Student: The target is a toxin from Bacteroidota, possibly just one domain of it, and the site is a mostly helical face with a strand at its edge. The binder is a nanobody.

The target sequence is: MANYKLTNKAVEDLSKIWNNTFEVWSEKQADKYYNELIYNCEEIGENPELGKNYEGISKQLLGMKANRHIIFYRTESENYVEITRILHERMDLKTRIKK

The starting nanobody is: QVQLQESGGGLVQAGGSLRLSCAASGNISGLIAMGWYRQAPGKEREFVAGINRGGSTKYADSVKGRFTISRDNAKNTVYLQMNSLKPEDTAVYYCAVIIITRGTPGGFYRYWGQGTQVTVSS

Backbone model:
């Protein structure tokens, strides 16, 4: 059973990532990269302590690098995680997260 | 509850043209891409063409320059214009849509149509 959920913004982030990968590479690569990101979301749900502290950007924010993206999340309860954003590592993270 | 209705298949002479249509309906709010696959007898289903939410297109090498994918967003309908058809294009053509939804886990879902037969005679 999954111990995480995605916010609306995180779902839109995943959609943009899939579409960009499709444009740059292929439909097959887009599927592969999407599955890789979801695997990492599952890992975060199982082991929320694996992420780095990003409280300099937002209170209680954690982040885990997955390939070229960072999966941002907060622990909602002892065994439940909310994935808030999935952003490319080269983006202006402070601006994108605060919006 | 996504419904896909393909149409436009048939029998055509080599060098001819066909236009396939696929209308998507139902719970399609998370739709991010539409496309076409095909499966010839004894072969695996293969990607033919796709179009994403932003209008970018991709084609299999075997159809590039001959097939054109397009979309009518108002009708949630994808089209495949197939020109210069060859006997090796003979296959069942399947419409596909990709939807990303909220859920646990985040739902990536590909829905398939029932398929429409395209037969190209020499």
């Amino acid at each position: 059973m999954a111990n995480y959920k995605l916010t609306n913004k995180a779902v839109e982030d995943l959609s943009k990532i899939w579409n960009n990968t499709f444009e740059v590479w292929s439909e097959k690569q887009a599927d592969k990269y999407y599955n890789e990101l979801i695997y990492n979301c599952e890992e975060i749900g199982e082991n929320p302590e694996l992420g780095k502290n990003y409280e300099g950007i937002s209170k209680q924010l954690l982040g885990m690098k997955a390939n070229r993206h960072i999966i941002f999340y907060r622990t909602e309860s002892e065994n439940y995680v909310e994935i808030t954003r999935i952003l490319h590592e080269r983006m202006d993270l402070k601006t994108r997260i605060k919006k | 509850q996504v419904q896909l209705q393909e149409s436009g298949g048939g029998l055509v002479q080599a060098g001819g043209s066909l236009r396939l249509s696929c209308a998507a309906s139902g719970n399609i709010s998370g739709l991010i891409a539409m496309g076409w696959y095909r499966q010839a007898p004894g072969k695996e289903r293969e990607f033919v063409a796709g179009i994403n939410r932003g209008g970018s297109t991709k084609y299999a090498d075997s159809v590039k320059g001959r097939f054109t994918i397009s979309r009518d967003n108002a009708k949630n309908t994808v089209y495949l214009q197939m020109n210069s058809l060859k006997p090796e294009d003979t296959a069942v053509y399947y419409c596909a849509v990709i939807i990303i939804t909220r859920g646990t886990p985040g739902g990536f879902y590909r829905y398939w149509g029932q398929g429409t037969q395209v037969t190209v005679s020499s």

Numbering runs sequentially along each chain, not by an antibody scheme. How do the two meet?

Tutor: Every structure and binding outcome here is computed, not measured. The nanobody's CDR1 and CDR3 loops gather around target Trp18, CDR2 lies against target Asn19, Phe22 and Glu23, and two framework residues meet target Glu27. Each design mutates the best nanobody so far, called the parent, and is compared with it.

Student: What happens with Thr57Tyr in CDR2, plus Gly106Ala and Arg110Tyr in CDR3?

Tutor: The design ranks worse. In the parent, Arg110 forms salt bridges with target Glu27 and Asp31, while Thr57 and Gly106 only graze the toxin. Losing the charge pairing may matter, but the mutant cannot be placed reliably, and no single mutation can be blamed.

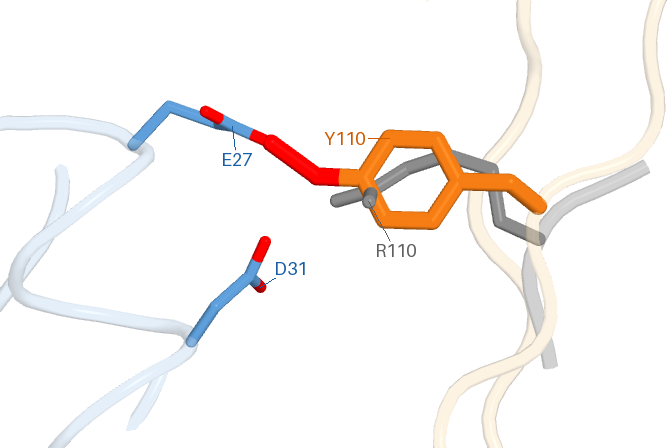
Arg110Tyr beside target Glu27 and Asp31, with the old side chain gray, the new one orange and target residues blue. Throughout, dashed lines are the polar contacts of just the one model drawn; the discussion ignores those that don't recur across predictions.

Student: And Arg53Leu in CDR2, with Gly106Glu and Arg110Leu?

Tutor: Predicted binding is greatly reduced. Leucines can keep neither Arg53's salt bridge to target Glu12 nor Arg110's to target Glu27 and Asp31. Removing positive charges while adding a negative one plausibly suits this acidic surface poorly, though the new pose is uncertain.

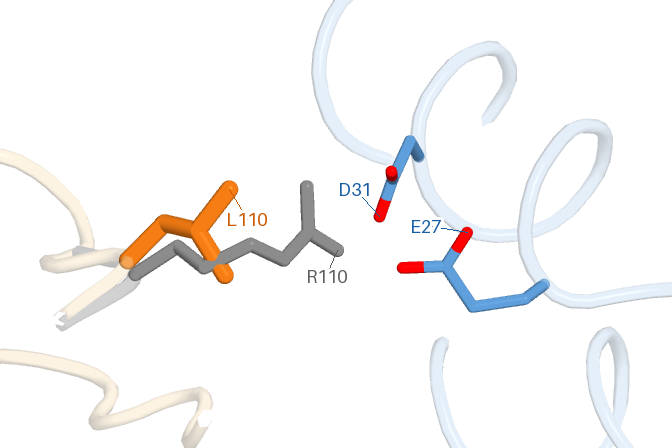
Arg110Leu, overlaid on the parent's pose, near target Glu27 and Asp31.

Student: How about Ser56Asp and Thr57Ile, both in CDR2?

Tutor: This pair ranks far worse. The parent's Ser56 rests against target Glu23, so aspartate would bring two negative charges together. Repulsion is only an inference, since no dependable pose emerges and position 57, near target Phe22, changes too.

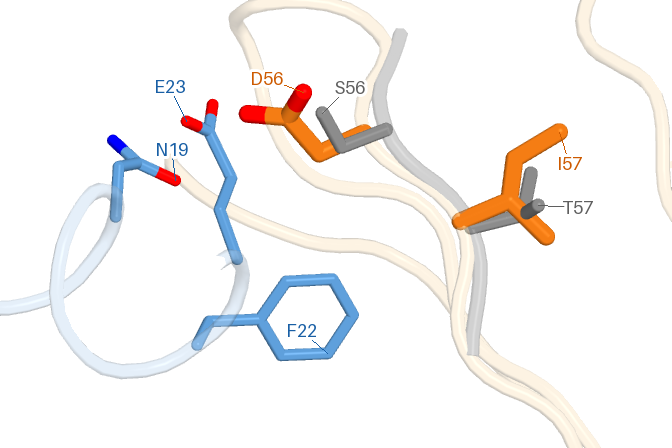
Ser56Asp and Thr57Ile, overlaid on the parent's pose, with target Asn19, Phe22 and Glu23.

Student: What do Gly50Thr and Lys58Thr do in that loop?

Tutor: The nanobody is predicted to bind much worse. Its Lys58 lies along target Phe22 and Glu23 and hydrogen-bonds to the latter's backbone. Threonine is probably too short for that, and at position 50 it might crowd target Phe22. The mutant's own contacts are unclear.

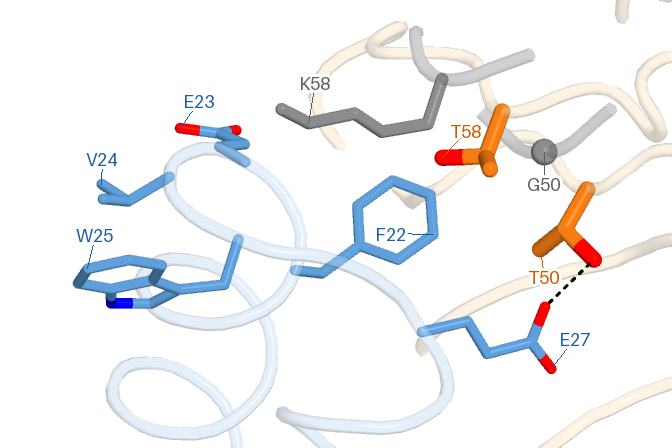
Lys58Thr and Gly50Thr near target Phe22, Glu23 and Glu27.

Student: What about Arg53Ser with Gly54Arg?

Tutor: Predicted binding is improved, and this becomes the parent. Position 53 trades its salt bridge with target Glu12 for a hydrogen bond to target Asn19. Where glycine made no steady contact, Arg54 hydrogen-bonds to target Asn20 and pairs with the charge of target Glu23. Together these appear to outweigh the losses, which include binder Asn52's bond to the target Asn19 backbone.

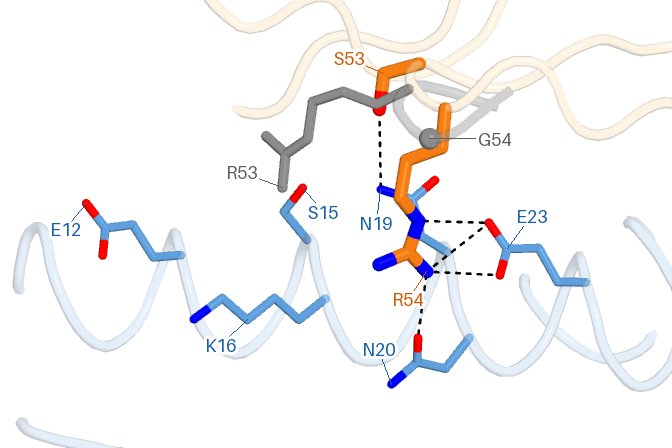
Gly54Arg and Arg53Ser with target Glu12, Asn19, Asn20 and Glu23.

Student: Suppose Asn52Tyr in CDR2 comes with Ile98Gly in CDR3?

Tutor: The design ranks far worse. The parent's Asn52 hydrogen-bonds to target Asn19 and Glu23, and its Ile98 sits against target Trp18. Tyrosine may be too large for that polar niche, and glycine offers no side chain for packing, but there is no trustworthy pose to confirm either idea.

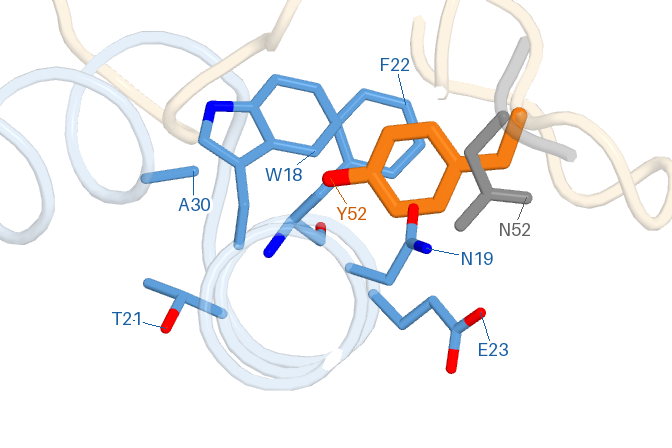
Asn52Tyr, overlaid on the parent's pose, among target Trp18, Asn19, Phe22 and Glu23.

Student: And Ile32Leu in CDR1, with Pro105Gly and Phe108Leu in CDR3?

Tutor: The modelled interface improves, so all three carry forward. Leu32 keeps target Trp18 and adds Ser15, while Leu108 keeps target Trp18 and Tyr34 and adds Asp31. Proline's packing against target Tyr4 gives way to a hydrogen bond from the Gly105 backbone, and the Gly106 backbone now bonds to target Tyr34, although binder Arg102 lets go of target Asn8. A more flexible loop may settle more closely.

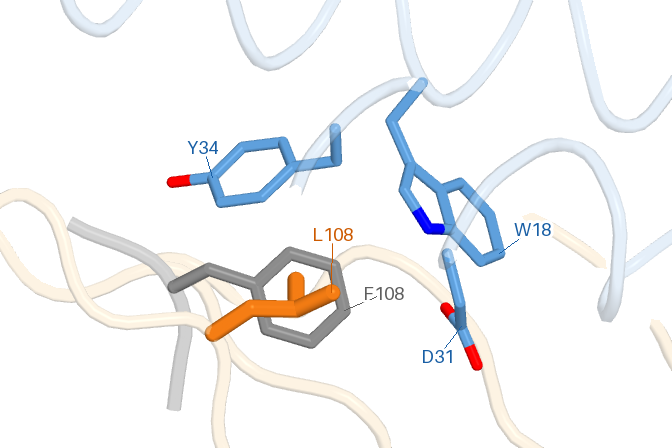
Phe108Leu beside target Trp18, Asp31 and Tyr34.

Student: What comes of Ile99Met and Arg110Tyr in CDR3?

Tutor: This design ranks better and becomes the parent. Tyr110 replaces the salt bridges to target Glu27 and Asp31 with hydrogen bonds and leans on that aspartate. Position 99 has no steady contact either way, but binder Ile100 and Arg102 gain packing on target Ser15 and Val11, respectively. Arg110Tyr also appears in the first design, which ranks worse, so the accompanying residues evidently matter.

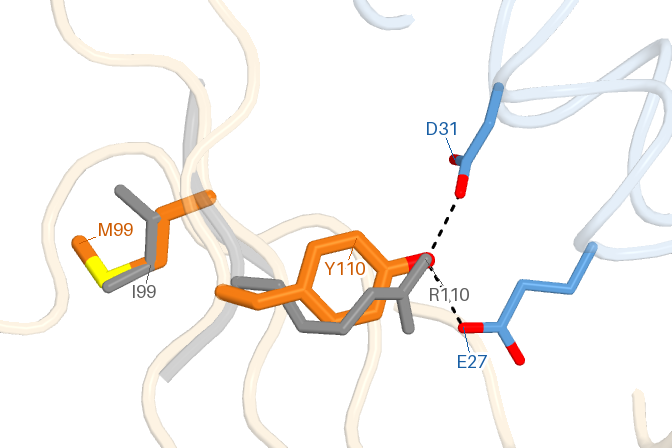
Arg110Tyr and Ile99Met with target Glu27 and Asp31.

Student: How do Arg54Asp and Ile98Pro fare?

Tutor: Predicted binding is essentially unchanged, and the parent stays. Asp54 gives up arginine's contacts and puts a like charge near target Glu23. Pro98 keeps target Trp18 but loses Glu27. Gains elsewhere, including binder Asn52's restored bond to the target Asn19 backbone, may offset this unfavorable chemistry.

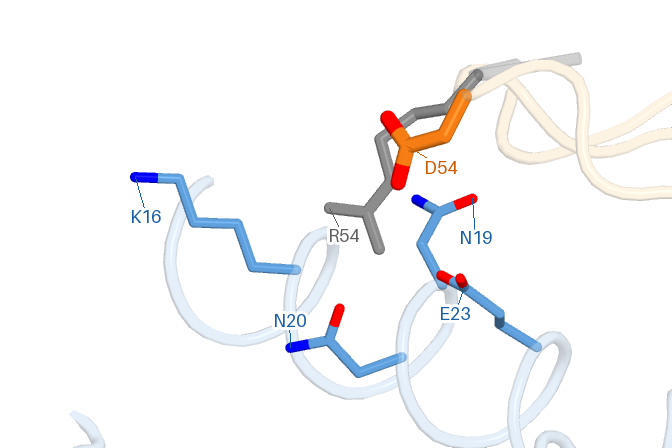
Arg54Asp near target Lys16, Asn19, Asn20 and Glu23.

Student: What about Leu32Phe together with Ile98Phe?

Tutor: Predicted binding is sharply reduced. Both parent residues press against target Trp18, so two rigid, larger rings might overfill the space around it. That remains a guess, because the mutant's placement is unreliable.

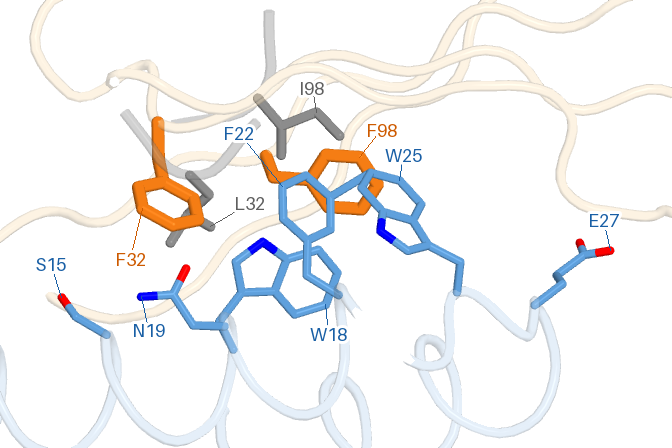
Leu32Phe and Ile98Phe around target Ser15, Trp18 and Glu27.

Student: And Gly105Val with Tyr110Leu?

Tutor: The modelled interface deteriorates. Val105 keeps the backbone bond to target Tyr4 and adds packing there. Leu110, however, cannot hydrogen-bond through its side chain and loses target Glu27 and Asp31, while binder Phe47 also slips off that glutamate. Leaving those acids less well partnered seems the likelier cost.

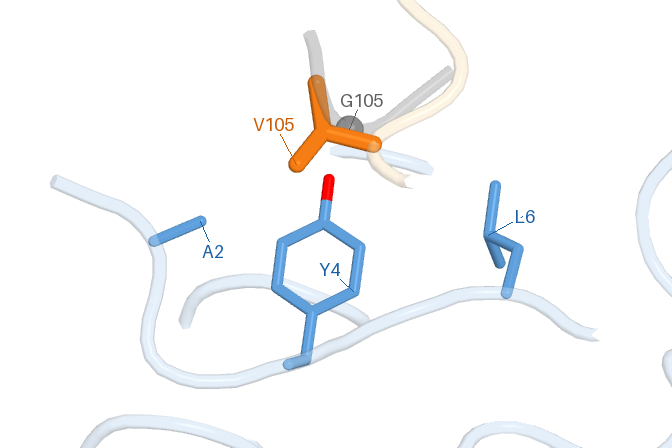
Gly105Val beside target Ala2, Tyr4 and Leu6.

Student: What follows from Ile100Trp and Gly106Leu in CDR3?

Tutor: The design is predicted to bind worse. Ile100 fits against target Val11, Ser15 and Tyr34; tryptophan keeps the valine and hydrogen-bonds to the serine, but loses the tyrosine. Leu106 retains its backbone bond to target Tyr34 and reaches target Val11, which binder Arg102 leaves. The added bulk seems to reshuffle the packing without helping it.

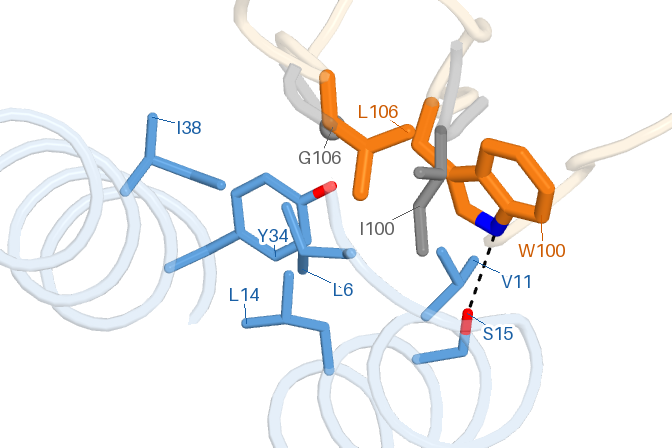
Ile100Trp and Gly106Leu with target Val11, Ser15 and Tyr34.

Student: How about Gly107Lys and Tyr109Lys in the same loop?

Tutor: Predicted binding is improved, and both are kept. Gly107 only brushes target Tyr34, whereas the long, positive Lys107 reaches a salt bridge with target Glu42. Binder Ile100 also picks up target Leu14. Position 109 has no steady contact before or after, so the bridge is the likelier explanation, although Lys109's charge could contribute.

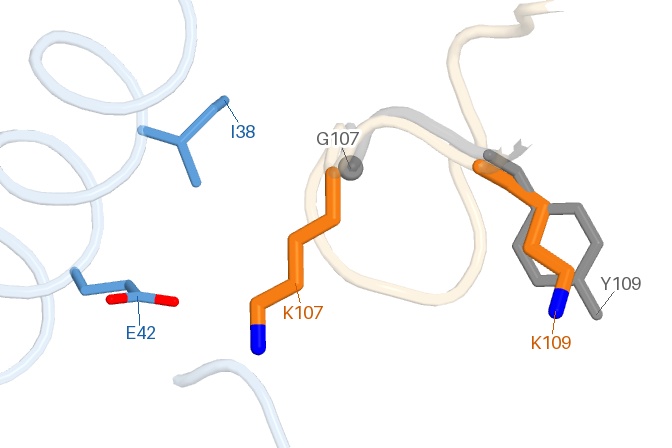
Gly107Lys and Tyr109Lys with target Ile38 and Glu42.

Student: What do Ser56Lys and Gly105Met bring?

Tutor: The design ranks about level with the parent, which stays. Lys56 adds target Phe22 to its contact with Glu23, and Met105 lies against target Ala2 and Tyr4 while keeping its backbone bond. Other contacts come and go, with binder Arg102 losing its bond to the target Leu6 backbone, so gains and losses may cancel.

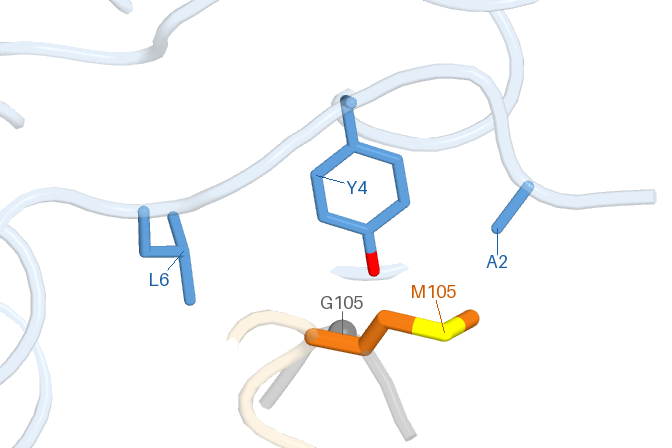
Gly105Met near target Ala2, Tyr4 and Leu6.

Student: And Lys58Met with Leu108Ala?

Tutor: The modelled interface deteriorates severely. Met58 still touches target Phe22 but loses both the packing and the backbone bond at target Glu23. Ala108 keeps target Tyr34 but falls short of Trp18 and Asp31. Two separate patches thin out at once, and either could account for the drop.

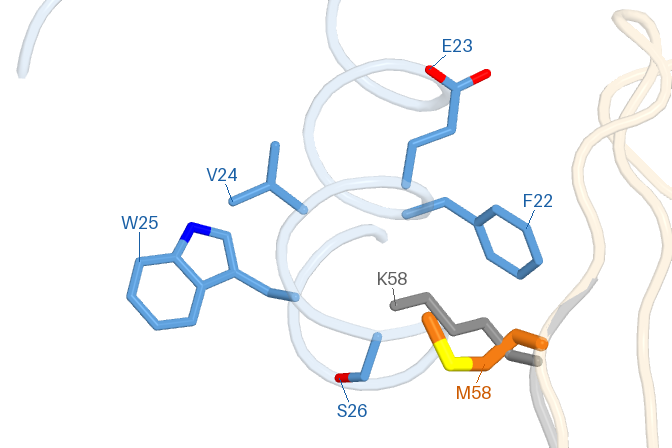
Lys58Met beside target Phe22, Glu23 and Trp25.

Student: What happens with Ser56Asn and Tyr110Arg?

Tutor: Predicted binding is about the same, so neither is adopted. Asn56 adds a hydrogen bond to target Glu23, and Arg110 restores salt bridges to target Glu27 and Asp31 in place of tyrosine's hydrogen bonds. Those acids appear to accept either kind of polar partner.

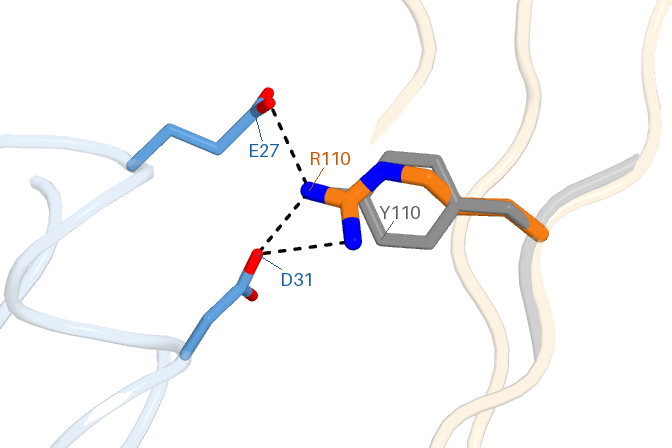
Tyr110Arg with target Glu27 and Asp31.

Student: How do Thr57His in CDR2 and Thr104Arg in CDR3 compare?

Tutor: The ranking hardly moves, and the parent stays. Position 57 skims target Phe22 with either side chain, and position 104 swaps a glancing contact with target Tyr4 for one with Met1. Both seem too peripheral for these mutations to matter much.

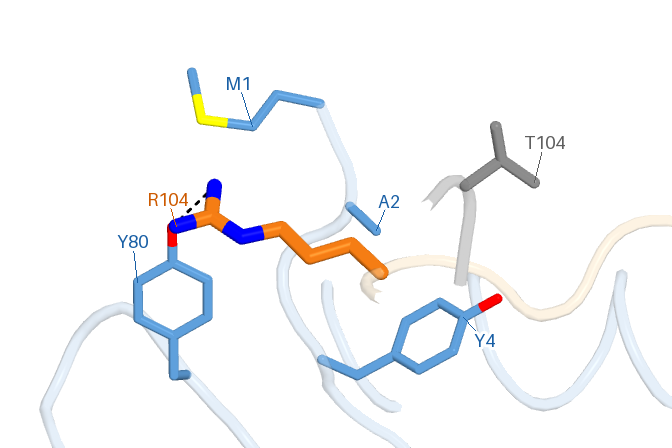
Thr104Arg, with the parent overlaid on the new pose, near target Met1, Ala2 and Tyr4.

Student: What about Lys58Arg with Gly106Leu?

Tutor: This design ranks worse. Arg58 keeps target Phe22 but shifts from Glu23 to Trp25 and Ser26, bonding to the tryptophan's backbone instead. Leu106 gains packing on target Leu6 and Val11, while binder Ile100 loses that valine and binder Gly105 loses its bond to target Tyr4. Both designs containing Leu106 rank worse, which suggests crowding, but neither isolates it.

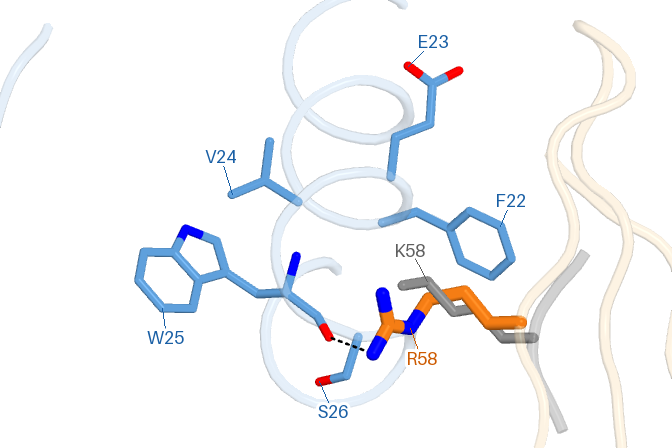
Lys58Arg near target Phe22, Glu23, Trp25 and Ser26.

Student: Which design is best overall?

Tutor: The one carrying Ile32Leu, Arg53Ser, Gly54Arg, Ile99Met, Pro105Gly, Gly107Lys, Phe108Leu, Tyr109Lys and Arg110Tyr. It ranks far better than the start, and its interface is predicted with confidence.

Its sequence is: QVQLQESGGGLVQAGGSLRLSCAASGNISGLLAMGWYRQAPGKEREFVAGINSRGSTKYADSVKGRFTISRDNAKNTVYLQMNSLKPEDTAVYYCAVIMITRGTGGKLKYYWGQGTQVTVSS

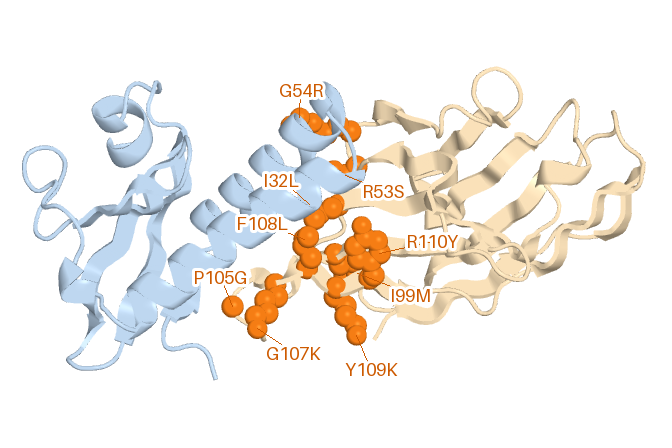
The whole final complex, with the target pale blue, the binder pale orange and side chains that differ from the start as orange spheres.

Student: So what does this target want from a binder?

Tutor: The predictions favor medium-sized aliphatic side chains at the center: binder Leu32, Ile98 and Leu108 around target Trp18, and binder Ile100 against target Val11 and Tyr34. Nearby, binder positions 105 and 106 bond through their backbones, and glycine serves at both.

Around that core, they favor polar partners. Binder Asn52, Ser53, Arg54 and Lys58 cover the patch formed by target Asn19, Asn20 and Glu23, though the arginine appears replaceable. Tyrosine or arginine at binder position 110 suits target Glu27 and Asp31, with framework Tyr37 and Phe47 also meeting the glutamate, and binder Lys107 pairs with target Glu42.

They disfavor designs with large rings at binder positions 32, 52, 98 or 100, very small residues at 98 or 108, aspartate at 56, leucine at 110, or replacements for Lys58 or Gly106. Because the mutations come in groups, each of these preferences is an inference.